Nanobody substitutions against a Bacteroides ferredoxin

Target, a ferredoxin from unclassified Bacteroides (possibly one domain of it): MANVKDIEGIGPVLGDKLEKAGIVTVESLLENGATRSGRANIARETGISESQILDFVNMADLMRVKGVGAEFAELLQAAGVDTIKELRTRNAENLQQKLEEVHAEKGLTRRVPSLDMVRDFIAQAGSTDPSITY

Starting nanobody (VHH): QVQLVESGGGSVQAGGSLRLSCAASGVTDGLYYAGWFRQAPGKQREFVAAIFVDSGRIYYADSVKGRFTITRDNAKNTMYLQMDSLKPEDTAVYYCNAAYAVSGDYSTSYWGQGTQVTVSS

The predicted pose of the binder on its target:
């Protein structure tokens, strides 16, 4: 189970605020923040802005895909894929090429998802209901 | 344990050419990514060019597209950067970078020591 602090932008300070509001895991962040009223409640309890909370919830949404951790979710967002709803619409070859392009520009030491992995991520996204409402 | 050694840097007039080499030695199996970066004095290191081994795709920074060409010679474990139509803005220390799949999903990245390229107007 991934901790909310694994999400880019959630450090010790914001993570502690979320934990005190009962949000410790990436899964609980998505459950509590899937609706606009849920995000408003989190914002009220933590002092974190609703727009920041939506950004974190989008990351949590992507991380529902098996094999997508915080690093691949960040890479996907840098490639213009913010949510599962967007991911399931993508062409695997074009997306994989974009992921390589983004990765090359950042001077990375980690692997980019293979084409087979991207196909699997898109297939999983296609069989997963969108969670987030606005 | 891979060692990367750059060579081929030097001084050249604007409009000239240089060819950089990056020779890899040690345990070189599993090359996944090979690329070139550069750093001018007082600036951040910036991406120049890269090859991804699995896809075969090659990427270039916009500033060097059409002028620079990255290639590999697998038999020699050597990567090259052919730099044509050089401009004073290309003046920098050039570094090679290579990433190797060590086991499973794990990878290890190595950097060379850098080679100076100076382009005079």

The site comprised a helical surface running from target Glu93 to Glu105, the loop residues Thr109 to Val112 and Ser114, and helical Leu115. The nanobody's CDR2 faced the helix, while CDR1 and CDR3 reached the loop. Residues are numbered sequentially along each chain, without an antibody numbering scheme.

All structures were models, and the effects on binding were predicted from them rather than measured. Each candidate was made from and compared with the parent, the best design up to that point. Substitutions always refer to the nanobody.

Tyr59Ile + Asp105Gly + Ser109Asn was predicted to be strongly deleterious. In the parent, CDR2 Tyr59 lay against target Gln97, Glu100 and Glu101 and hydrogen-bonded to Glu100 and the Gln97 backbone, whereas the two CDR3 residues only grazed the target loop. The candidate could not be placed reliably on the target. Losing the tyrosine's ring and hydroxyl was a plausible cause, though not separable from the other changes.

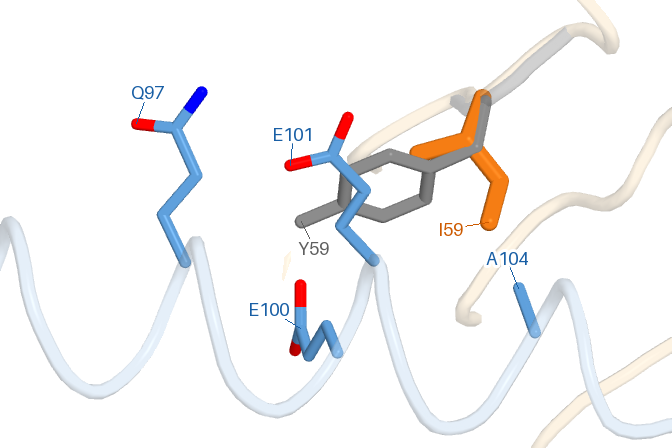
Tyr59Ile laid onto the parent's pose near target Gln97, Glu100 and Glu101, with the old side chain gray, the new one orange and target residues blue. Here and below, any dashes link polar atoms that lie close in one sampled model; the discussion ignores those that don't recur across predictions.

Phe52Tyr + Tyr59Lys was also predicted to be strongly deleterious, and gave no dependable pose. CDR2 Phe52 had rested on target Glu100, His103, Ala104 and Val112. Lysine at 59 might have seemed suited to the nearby glutamates, but its flexible chain could not offer tyrosine's flat packing surface.

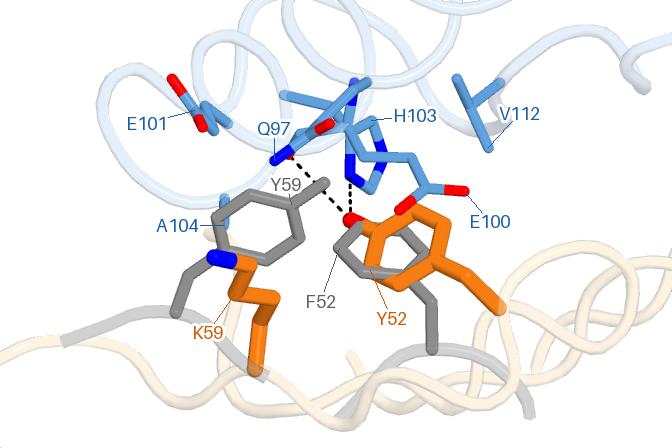
Phe52Tyr + Tyr59Lys among target Gln97, Glu100, Glu101, His103, Ala104 and Val112.

Phe52Tyr alone was predicted to be beneficial. The ring kept its packing, and the residue gained hydrogen bonds to target His103 and the backbone of Glu100 and Ala104, suggesting that the added hydroxyl had found polar partners. This also pointed to Tyr59Lys as the damaging substitution in the previous pair. The candidate became the parent.

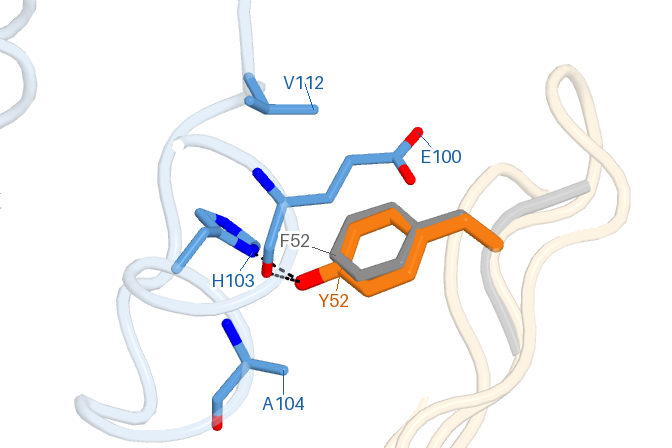
Phe52Tyr beside target Glu100, His103, Ala104 and Val112.

For Tyr52Lys + Gly104Thr, the prediction was strongly deleterious, with no reliable binding arrangement. CDR3 Gly104 had only brushed target Arg111, so the loss of the Tyr52 ring and its hydrogen bonds was the more obvious explanation. Replacing a glycine could also have constrained the loop.

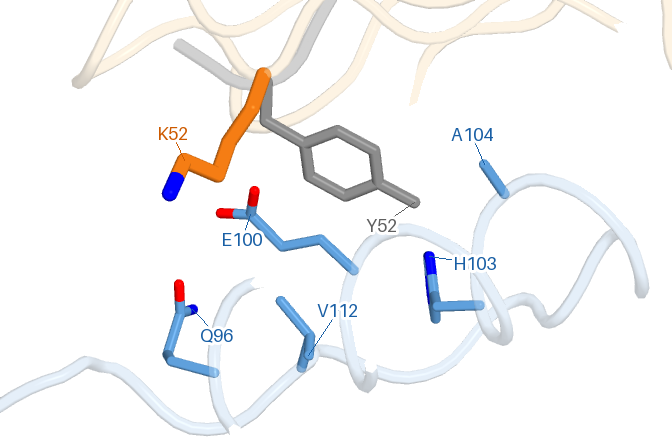
Tyr52Lys laid onto the parent's pose near target Glu100, His103, Ala104 and Val112.

Tyr52Asn + Ser107Tyr was likewise predicted to be strongly deleterious and left the pose uncertain. Asparagine can form hydrogen bonds but was probably too short to fill the tyrosine's place. CDR3 Ser107 had made only glancing contact with target Thr109, Arg110 and Arg111, and a bulky ring there may have added crowding.

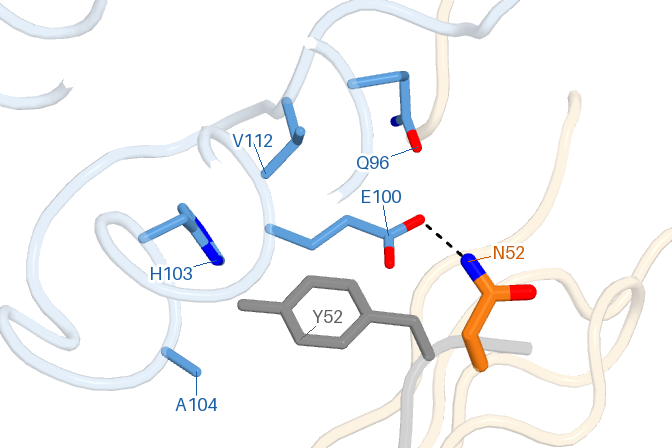
Tyr52Asn beside target Glu100, His103, Ala104 and Val112.

Tyr52Met + Ser107Lys was predicted to be deleterious, though less severely. Met52 still packed against target Glu100 and His103 but lost Ala104, Val112 and the hydrogen bonds, while Lys107 only skimmed Thr109. New contacts from nanobody Tyr33 and Tyr59 to target Ala104 did not compensate. A hydrophobic chain seemed to replace only part of what tyrosine supplied.

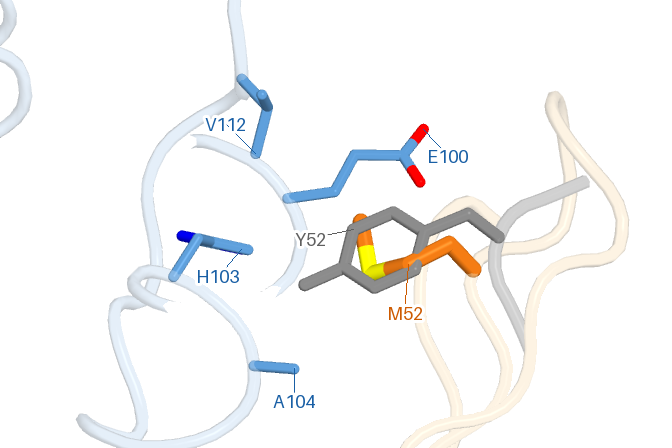
Tyr52Met beside target Glu100, His103, Ala104 and Val112.

Ser55Tyr + Gly104Pro + Ser107Ala was predicted to be beneficial. At CDR2 position 55, serine's hydrogen bond to target Glu100 gave way to a tyrosine that lay against Gln96 and Leu115 and hydrogen-bonded to the Leu115 backbone. In CDR3, Pro104 remained marginal to the interface, but Ala107 settled against target Arg111, and the backbones of Ser103 and Asp105 gained hydrogen bonds to that arginine. Framework Phe37 lost contact with target Gly107. Wider coverage and a better-seated CDR3 could both have helped, so no single substitution could be credited. All three were carried forward.

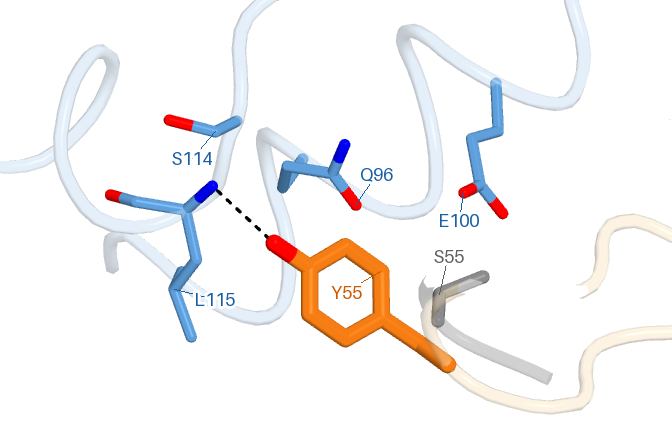
Ser55Tyr near target Gln96, Glu100, Ser114 and Leu115.

Tyr52Trp + Arg57Lys + Asp105Asn was predicted to be strongly deleterious, and no trustworthy pose emerged. In the parent, CDR2 Arg57 formed a salt bridge with target Glu100, hydrogen-bonded to Gln96 and packed against Gln97. Asp105 bound target Arg111 through its backbone, which asparagine could in principle also do. Tryptophan's bulk and missing hydroxyl may have mattered, but the effects were not separated.

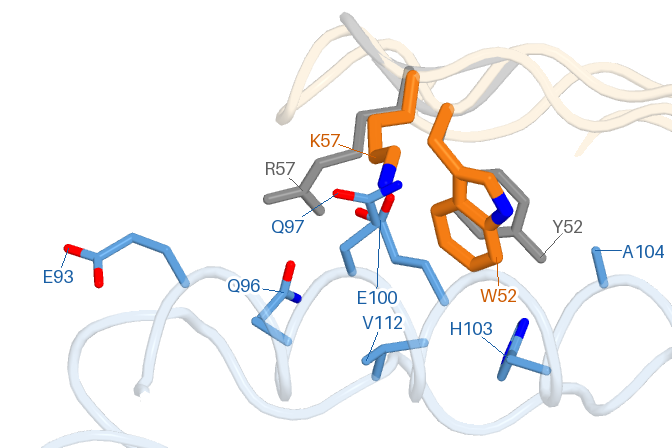
Tyr52Trp + Arg57Lys laid onto the parent's pose near target Gln96, Gln97, Glu100, His103 and Ala104.

A strongly deleterious effect was predicted for Tyr59Asp + Tyr106Glu, which had no settled pose. The substitutions removed one ring from the target helix and another, in CDR3, from target Arg110. Asp59 would also have put negative charge near target Glu100 and Glu101, and any attraction between Glu106 and Arg110 was apparently insufficient.

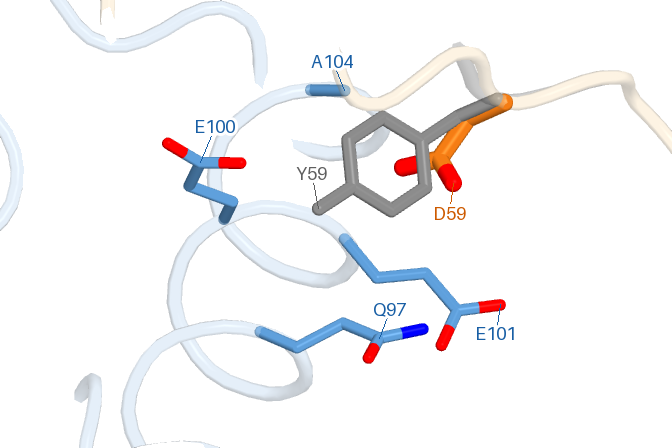
Tyr59Asp laid onto the parent's pose near target Gln97, Glu100 and Glu101.

Arg57Ala + Tyr106Asp was predicted to be strongly deleterious, again without a credible placement. Alanine could not maintain the polar contacts with target Gln96 and Glu100, and aspartate offered little surface to lay against Arg110. Either loss, or both, could have been responsible.

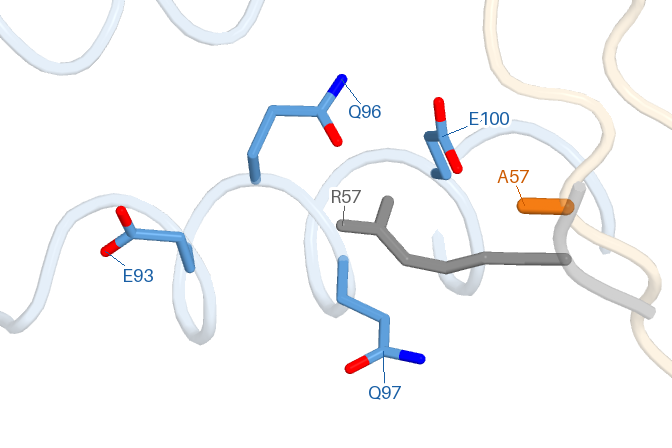
Arg57Ala near target Gln96, Gln97 and Glu100.

The combination Tyr32Phe + Tyr52Arg + Tyr59Asn was predicted to be strongly deleterious and could not be confidently positioned. CDR1 Tyr32 had packed against target Arg111 and hydrogen-bonded to the Val112 backbone. Phenylalanine kept its ring but not its hydroxyl, while both tyrosines on the helix were lost outright, leaving the individual costs unknown.

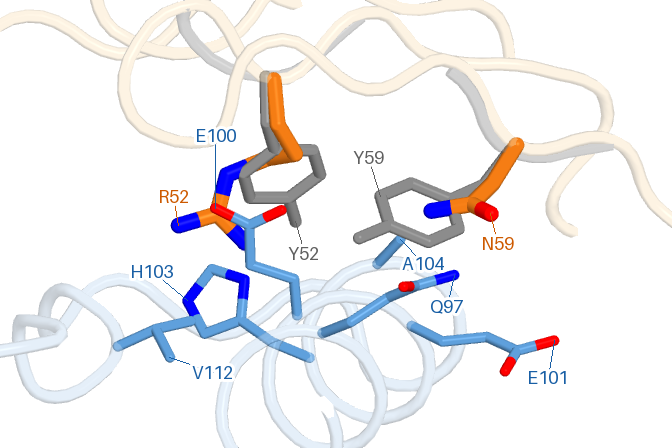
Tyr52Arg + Tyr59Asn laid onto the parent's pose near target Gln97, Glu100, Glu101, His103 and Ala104.

Tyr33Asp on its own was predicted to be strongly deleterious. CDR1 Tyr33 had simply rested against target His103, yet the candidate lacked a reliable pose. That modest contact hardly explained so large an effect; an unfavorable charge at the interface was one possibility.

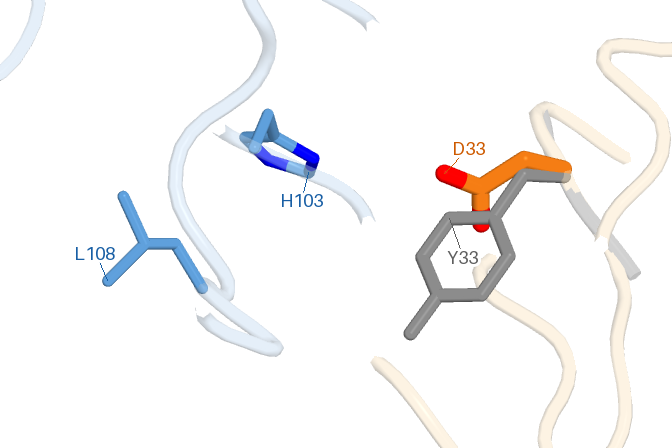
Tyr33Asp laid onto the parent's pose near target His103 and Leu108.

Tyr33Thr + Thr108Gln was predicted to be beneficial. Thr33 gave up the contact with target His103, and CDR3 position 108 had no persistent target contact before or after, so the contacts did not explain the gain. The ring at 33 was evidently dispensable here, suggesting that the earlier penalty came from aspartate itself. This candidate became the parent.

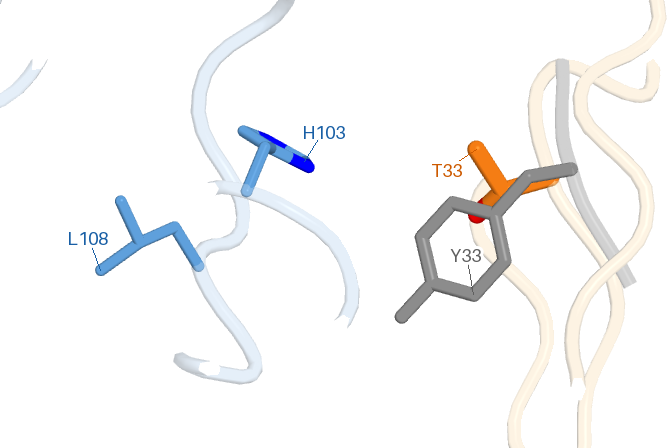
Tyr33Thr near target His103 and Leu108.

Tyr106Trp was predicted to be neutral. Tryptophan packed against target Arg110 as tyrosine had, consistent with either aromatic face suiting the arginine. The parent kept Tyr106.

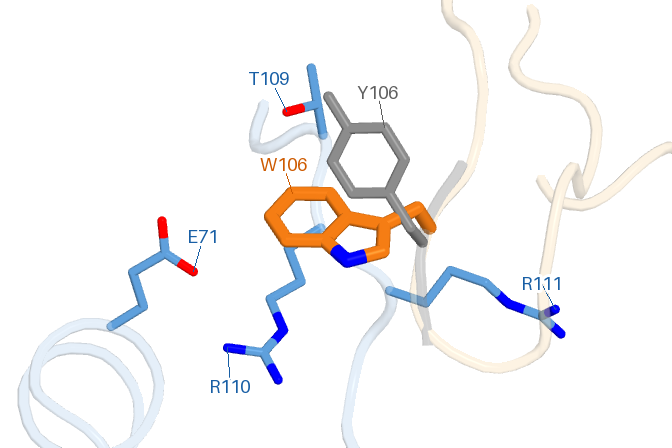
Tyr106Trp near target Thr109, Arg110 and Arg111.

The predicted effect of Arg57Asn was neutral too. Asparagine lost the hydrogen bond to target Gln96 but still packed against Gln97, and it replaced the Glu100 salt bridge with a hydrogen bond. Positive charge therefore appeared unnecessary at this position. The parent was retained.

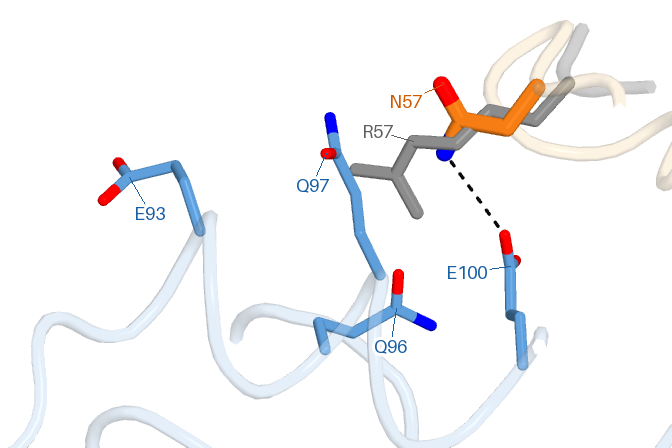
Arg57Asn near target Gln96, Gln97 and Glu100.

The best design overall carried Tyr33Thr + Phe52Tyr + Ser55Tyr + Gly104Pro + Ser107Ala + Thr108Gln. It was predicted to be far better than the starting nanobody, although its modelled interface was only moderately confident.

Final sequence: QVQLVESGGGSVQAGGSLRLSCAASGVTDGLYTAGWFRQAPGKQREFVAAIYVDYGRIYYADSVKGRFTITRDNAKNTMYLQMDSLKPEDTAVYYCNAAYAVSPDYAQSYWGQGTQVTVSS

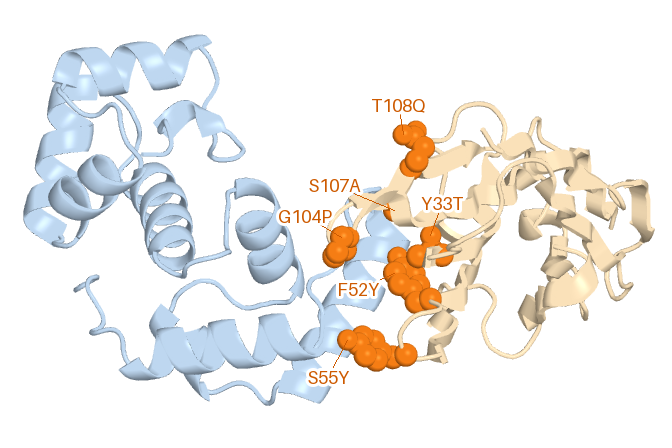
The final complex, with the target pale blue, the nanobody pale orange and side chains differing from the start shown as orange spheres.

Against this target, the predictions favored CDR2 tyrosines that combined packing with hydrogen bonding: Tyr52 at target His103 and Ala104, Tyr59 along Gln97, Glu100 and Glu101, and, with less direct evidence, Tyr55 at Gln96 and Leu115. Position 57 accepted arginine or asparagine as a polar partner for target Glu100, and framework Phe47 covered target Ala104 and Glu105. On the target loop, Arg110 suited an aromatic residue at nanobody position 106. Target Arg111 was held in the final model by packing from Tyr32 and Ala107, a salt bridge from Asp54, and hydrogen bonds from the CDR3 backbone.

The predictions disfavored aspartate at 33 and lysine at 59. Every candidate that replaced Tyr52 or Tyr59, or put an acidic residue at 106, also fared worse, although each carried other substitutions. Overall, the models favored well-fitted rings with hydrogen-bonding groups over side chains that offered only a complementary charge.